Minibinder variants against the bacterial ferric uptake regulation protein

The target is the ferric uptake regulation protein of bacteria, with the sequence: MAERLNEILSELSGRGFRLTRIRRGVVELFITNALPLSALEVISMLGQSITTFNKTTVYRELAFLKEHGVIKEIQFPHERAKRYELATGEHHHHLICLKCRKVEEIELEGDLEEQEKKILRSRGFHVTNHSLEFLGICQTCRWQA

The starting binder is: GGVISGKASSSFLELMGKFLKNNPELKDYLLSKFSPENQKEIEEYYNAYKKEPMSDDDLDELMMNMVKAGMYKEMDIVENAWEKQQ

Predicted structure:
Amino acid sequence: MAERLNEILSELSGRGFRLTRIRRGVVELFITNALPLSALEVISMLGQSITTFNKTTVYRELAFLKEHGVIKEIQFPHERAKRYELATGEHHHHLICLKCRKVEEIELEGDLEEQEKKILRSRGFHVTNHSLEFLGICQTCRWQA
Amino acid sequence: GGVISGKASSSFLELMGKFLKNNPELKDYLLSKFSPENQKEIEEYYNAYKKEPMSDDDLDELMMNMVKAGMYKEMDIVENAWEKQQ
Repeated sequence: MAERLNEILSELSGRGFRLTRIRRGVVELFITNALPLSALEVISMLGQSITTFNKTTVYRELAFLKEHGVIKEIQFPHERAKRYELATGEHHHHLICLKCRKVEEIELEGDLEEQEKKILRSRGFHVTNHSLEFLGICQTCRWQA
Repeated sequence: GGVISGKASSSFLELMGKFLKNNPELKDYLLSKFSPENQKEIEEYYNAYKKEPMSDDDLDELMMNMVKAGMYKEMDIVENAWEKQQ
């Protein structure tokens, strides 16, 4: 927990970015929460430990952390608001049910390793990261269809 | 606060029109921050909408669009209006 936080903060600091109290707090929330969080949920949770802060700072921090690869954006069907989670987690992906909106984590064995090797061979492009989400119908919703 | 010189997304302009319908006193100021073509589209949405409360999800999306546009000063204005609704 603290080790992961320090790793992320050290990388940001090493790139020349300030480690403000709000920035640290937002990163901590994503480390301690397994499920993707919306901006409003981040604001609500920060309010439990930080008594006074400008809510617009949270929106700026989310944009900053996304831009620099610390978090990634996830769009749930039927929700207008975006959700976010750590981008530097394990190579895991999400199954998102289009009917009930249930989100499950899944680990892909091999994690596109063959495809990334082919890209390197055919294009000389060294893949360092990828993003993949699966949209579909969960078992419960398929049963009810 | 930047002025958007290119075509902004339709969802951004729609959300701004909806927000301004609920906050008409802010219309002249906030519109001045957009290009003339974006202003025209916002006004079309403004005129088309009935005054209805915006959801927290709508306001959240509006704020994220404003961050992307660099409209930081204007975000404080929207936040203050949002706070008054609560």

All structures and effects described here come from a structure prediction model, not from measurement, and real binding may differ.

What happens when the starting binder, as the first parent, takes Y72W and M75N? The pair is predicted to be very damaging and is dropped. In the parent's helix 5, Y72 rests against target R60, and M75 against target T56 and Y59. The model cannot place the mutant reliably. A bulkier ring or the loss of a nonpolar side chain could be responsible, but the two cannot be separated here.

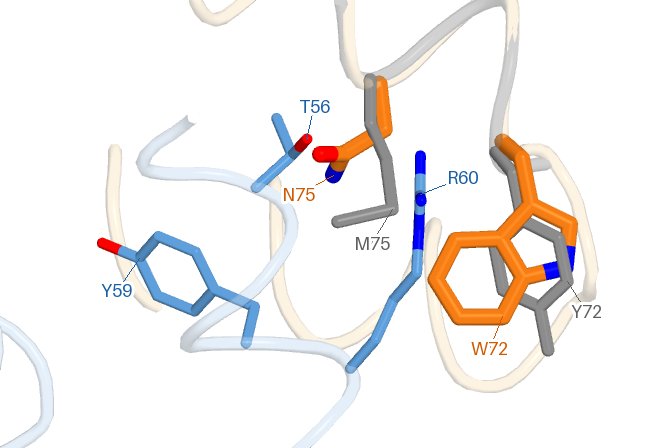
Y72W and M75N laid onto the parent's pose, with old side chains gray, new ones orange, and target T56, Y59 and R60 blue. Only one of the repeated predictions is pictured each time, with dashes for its possible hydrogen bonds; some don't hold up in repeat predictions, and the text doesn't count them.

How does D60M fare in the binder's helix 4? It ranks far lower, so the parent stays. Binder D60 lies against target Y59 and hydrogen bonds to it, whereas the mutant has no dependable bound arrangement. Methionine probably cannot replace the carboxylate as a hydrogen bond acceptor.

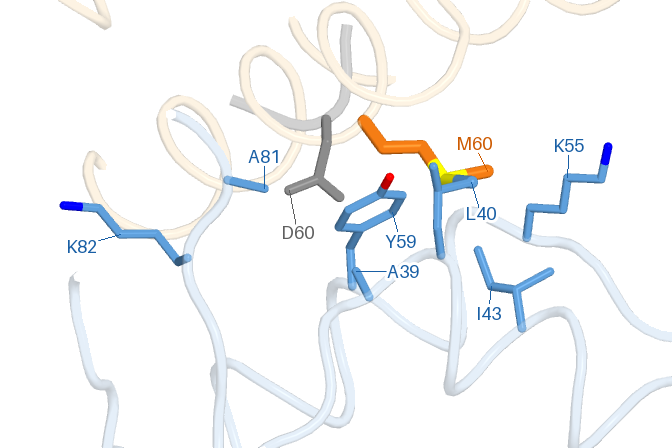
D60M, with target residues including A39, L40 and Y59.

What does L59I do, one position earlier? It is predicted to be advantageous, and this mutant becomes the parent. Binder L59 has no consistent target contact, while isoleucine grazes target L40. Next door, binder D60 gains a hydrogen bond to the L40 backbone and loses its packing against target Y59, though it still hydrogen bonds there. The benefit may come from how the helix sits more than from the isoleucine's own contact.

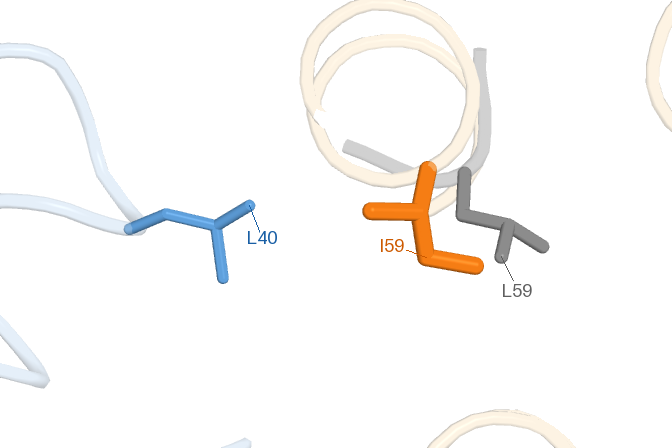
L59I beside target L40.

Do L20V and D58E change the ranking? Together they are predicted to be harmless, but they are not kept. Position 20, in binder helix 1, makes no lasting target contact with either side chain. Binder D58 forms a salt bridge with target R80, while the longer glutamate only leans on it. Binder E14 and E61 gain salt bridges to R80, which may offset both that loss and the loss of E61's bridge to target K82.

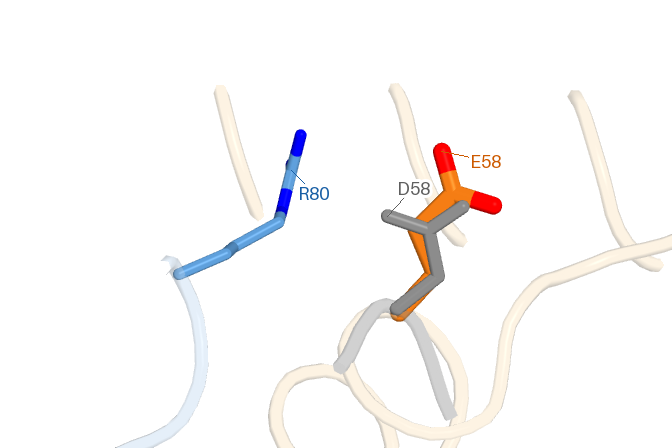
D58E beside target R80.

What is the effect of D60L? The mutant is far less likely to bind, by the model, and is discarded. In this parent, D60 touches target L40 and hydrogen bonds to both its backbone and target Y59. With leucine, no trustworthy pose emerges. Leucine resembles aspartate in shape but is nonpolar, so this result and D60M both suggest that the site needs polar bonds.

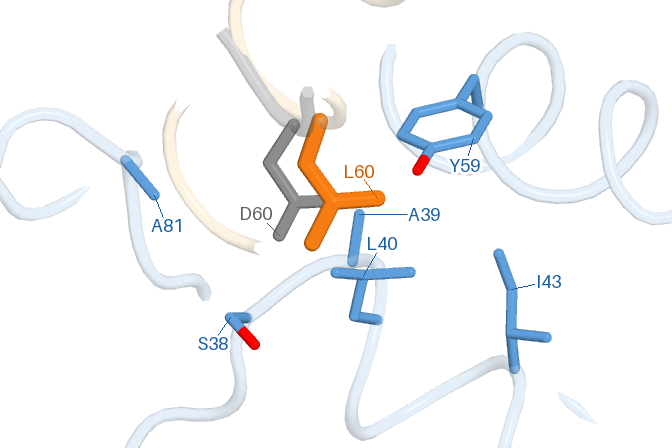
D60L laid onto the parent's pose, near target A39, L40 and Y59.

How does the model respond to D57E? The mutation is predicted to be tolerated, and the parent is unchanged. Binder D57 touches target A81, while glutamate reaches target R80 instead. Binder E61 trades packing on R80 for a salt bridge, and binder L15 loses its R80 contact. Binder D60 also loses its bond to the target L40 backbone, so that particular bond seems dispensable here.

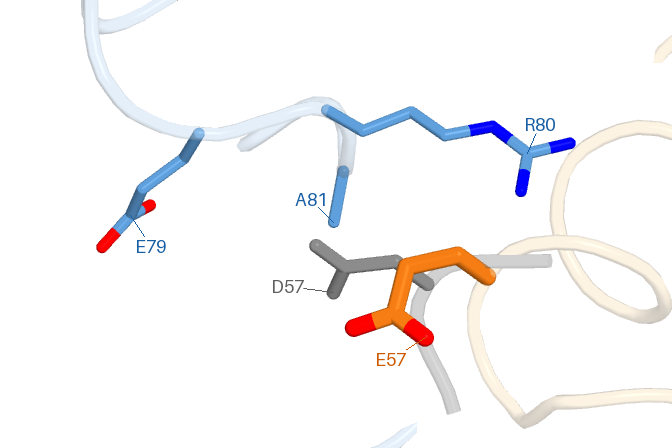
D57E near target E79, R80 and A81.

What about L15Y with D57S? This mutant ranks about level with the parent and is not carried forward. Tyrosine hydrogen bonds to target R80 where leucine simply packs, and the small serine only brushes target A81. Binder D60 gains contact with target A39, and binder E61 with target A81 and the K82 backbone. The contacts do not explain why these additions bring no gain.

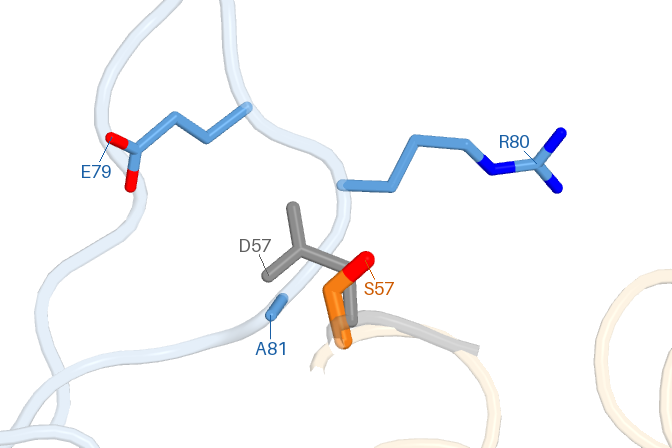
D57S near target E79, R80 and A81.

Where does a mutant with L15R and E83Q rank? It ranks lower and is set aside. Arginine replaces leucine's packing against target R80 with a nearby like charge. Meanwhile, binder E83's salt bridge to target K55 gives way to a faint touch from neutral glutamine. Both changes plausibly suit these positive target residues poorly, though neither is tested alone.

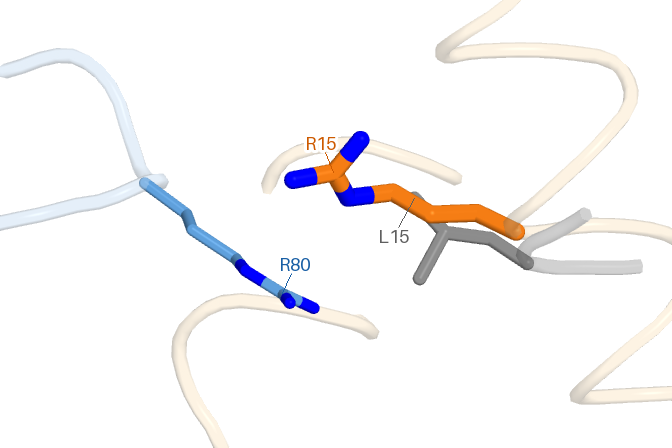
L15R beside target R80.

What follows from M63V in binder helix 4? The predicted effect is strongly negative, and methionine stays. Binder M63 lies across target T56 and Y59, and with valine the model finds no convincing placement. Valine is shorter, branches close to the backbone and is less suited to helices, so it probably cannot fill the same space.

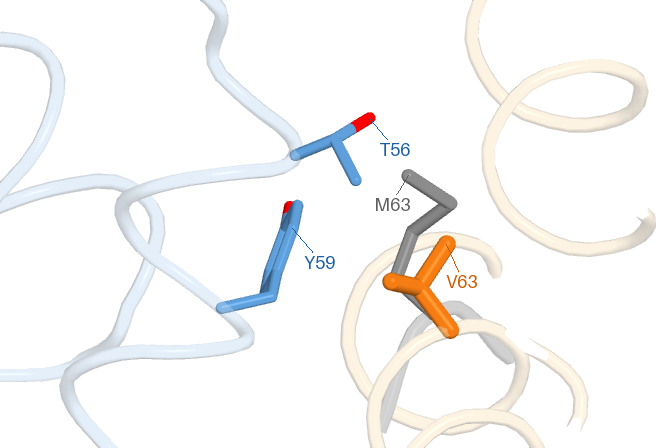
M63V with target T56 and Y59.

How does D57E behave when joined by M64L? The predicted effect is neutral, and neither mutation is kept. Glutamate again shifts from target A81 to R80, with the same surrounding changes as D57E alone. Leucine at binder position 64 packs against target Y59 as methionine does, suggesting that either nonpolar side chain serves.

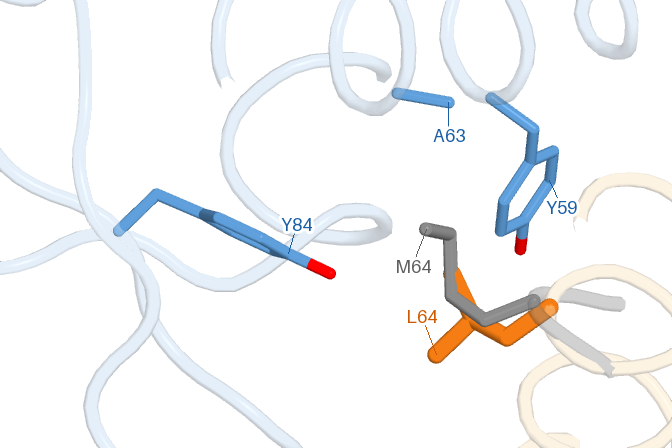
M64L near target Y59, A63 and Y84.

What comes of D56P together with E61F? The pair is predicted to be helpful, and both mutations enter the parent. Binder E61 touches target R80 and forms a salt bridge with target K82. Phenylalanine gives up that bridge and covers R80 and A81. Proline has less contact with target L40 than binder D56 does. Binder D57 now packs against R80 and hydrogen bonds to its backbone, despite nearing the negative target E79. The ring's broader packing or proline's rigidity early in the helix may help, but neither can be credited alone.

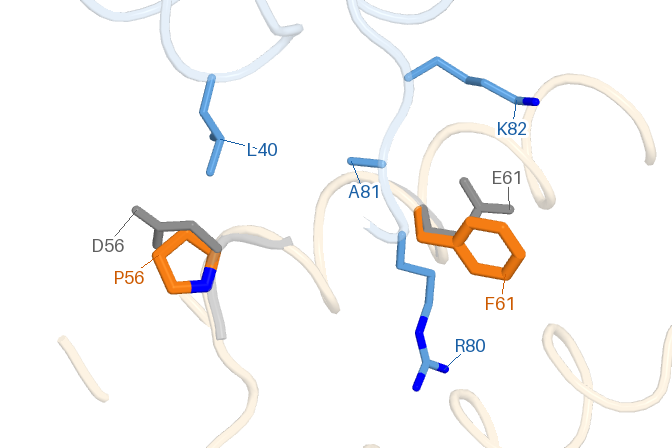
E61F and D56P with target L40, R80, A81 and K82.

What does E79M do in binder helix 5? By the model, this mutant is more likely to bind, and it becomes the parent. The glutamate packs against target K55 and T56, whereas methionine contacts T56 and Y59. Binder E83 also gains packing against K55. A flexible nonpolar side chain probably suits the tyrosine ring, extending the patch formed by binder M63 and M75.

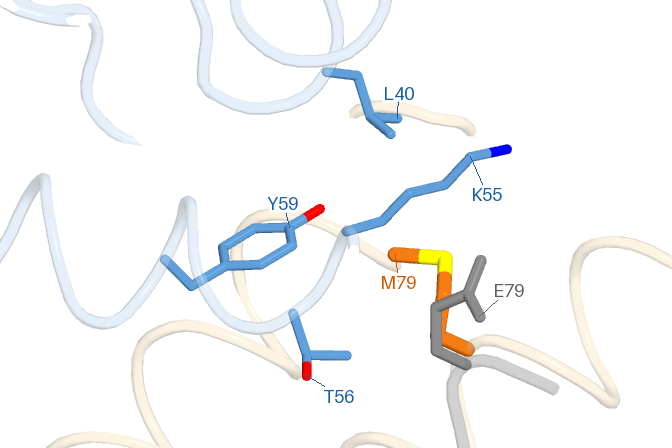
E79M with target L40, K55, T56 and Y59.

How does M63V fare in this parent? It is again predicted to be very harmful and is rejected. This time its contacts can be read: valine keeps target Y59 but misses T56. Binder V67 also loses target R60, and binder F61 loses target A81. This supports the idea that methionine's reach helps seat helix 4.

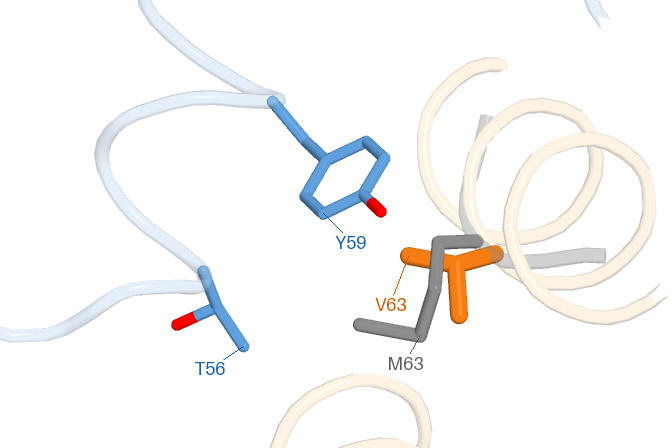
M63V beside target T56 and Y59.

Do I4S and M75L make a difference? The ranking hardly moves, so the parent stands. Binder position 4 lies in a loop, with no regular target contact before or after. Leucine at 75 keeps target T56 and exchanges Y59 for R60. This position seems able to accept another nonpolar side chain of similar size.

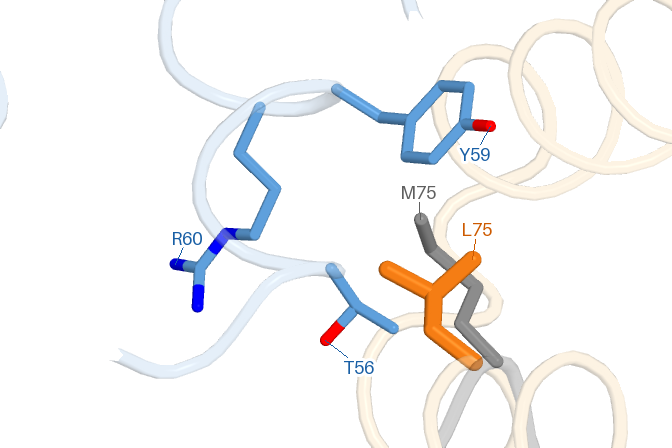
M75L with target T56, Y59 and R60.

What is predicted for D58Y with M63F? The mutant ranks far below the parent and is dropped. Tyrosine touches target R80 but cannot keep aspartate's salt bridge, and binder E14 and L15 lose their R80 contacts too. Phenylalanine meets target L40 and Y59 but, like valine, misses T56. Either the disruption around R80 or the altered fit at 63 could account for the fall.

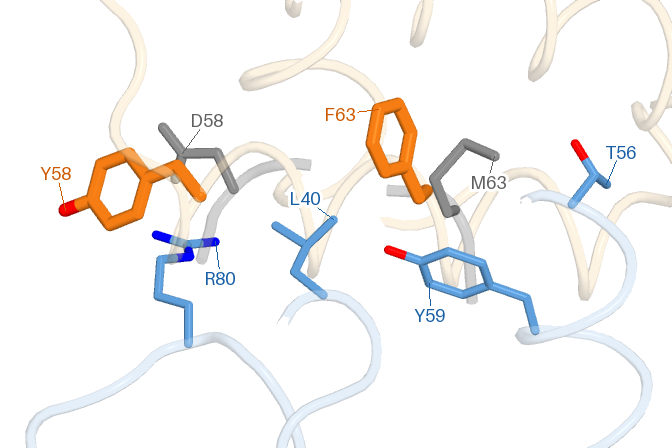
M63F and D58Y with target L40, T56, Y59 and R80.

And M63G combined with E83W? The predicted effect is negative, and the parent is retained. Glycine removes position 63's contacts with target T56 and Y59. Tryptophan loses the salt bridge to target K55 but spreads over target L40, I43, S44 and K55, while binder Y72 gains contact with T56. These gains may explain why the drop is smaller than for the other M63 mutants, although the two mutations are not tested separately.

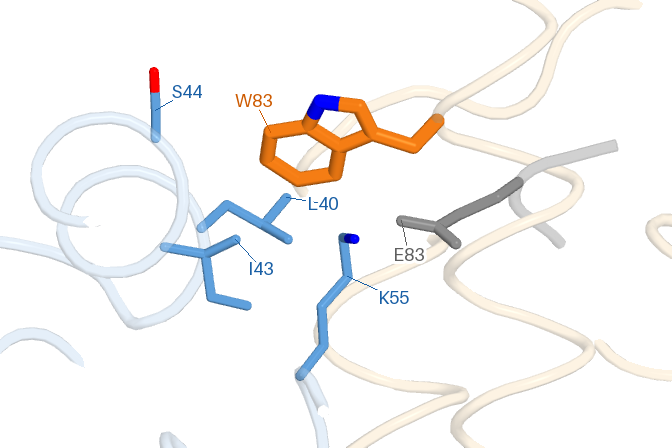
E83W with target L40, I43, S44 and K55.

What happens with Y72D? It is predicted to be tolerated, without an advantage, and is not adopted. Binder Y72 lies against target R60, and aspartate forms a salt bridge with it instead. Arginine offers both a packing surface and a positive charge, and the two ways of meeting it appear comparable here.

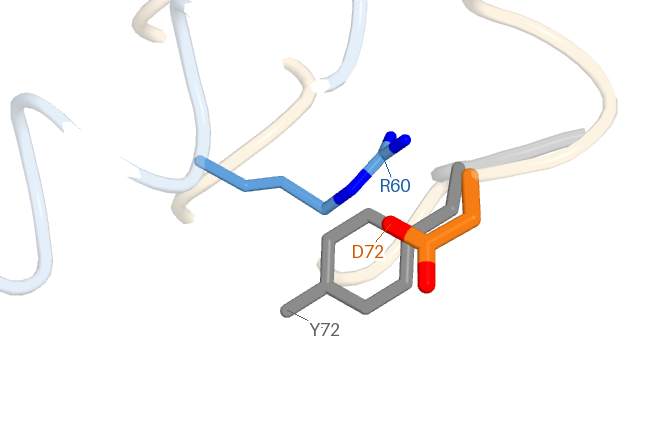
Y72D beside target R60.

Which design ranks highest overall? It carries L59I, D56P, E61F and E79M, ranks far above the starting binder, and has a confidently predicted interface. Its sequence is: GGVISGKASSSFLELMGKFLKNNPELKDYLLSKFSPENQKEIEEYYNAYKKEPMSPDDIDFLMMNMVKAGMYKEMDIVMNAWEKQQ

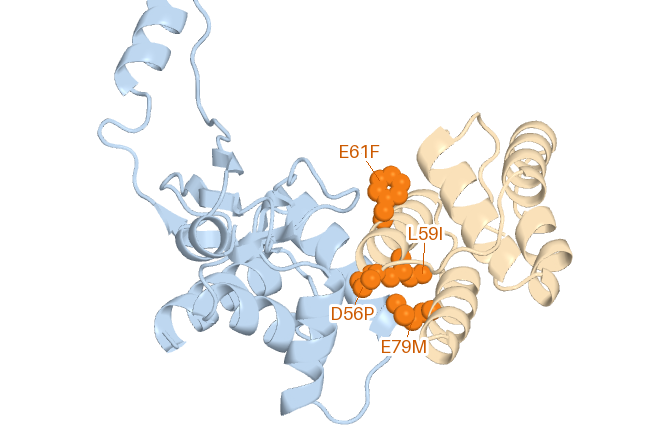
The whole final complex, with the target pale blue, the binder pale orange, and side chains that differ from the start as orange spheres.

What does this target want from a binder? The predictions favor nonpolar packing around target T56 and Y59, supplied by binder M63, M64 and V67 in helix 4 and M75 and M79 in helix 5. Position 63 appears to need methionine's length and flexibility, while leucine is tolerated at 64 and 75. Beside this patch, the model favors aspartate at binder position 60, hydrogen bonding to target Y59 and the L40 backbone, and isoleucine at binder position 59. Binder D76 hydrogen bonds to target N54 and T56, and binder W82 touches L40, though neither is varied.

Around the target's positive residues, the predictions favor a mix of acidic and packing side chains. Binder E14 and D58 pair with target R80, while L15 and F61 rest against it, with F61 favored in company with P56. Binder E83 pairs with target K55, and either tyrosine or aspartate at binder position 72 suits target R60. The clearest changes to avoid are nonpolar replacements for D60 and valine at 63. Paired mutations also argue, less directly, against glycine or phenylalanine at 63, W72 with N75, a positive charge near target R80, and removing the acidic partner of target K55.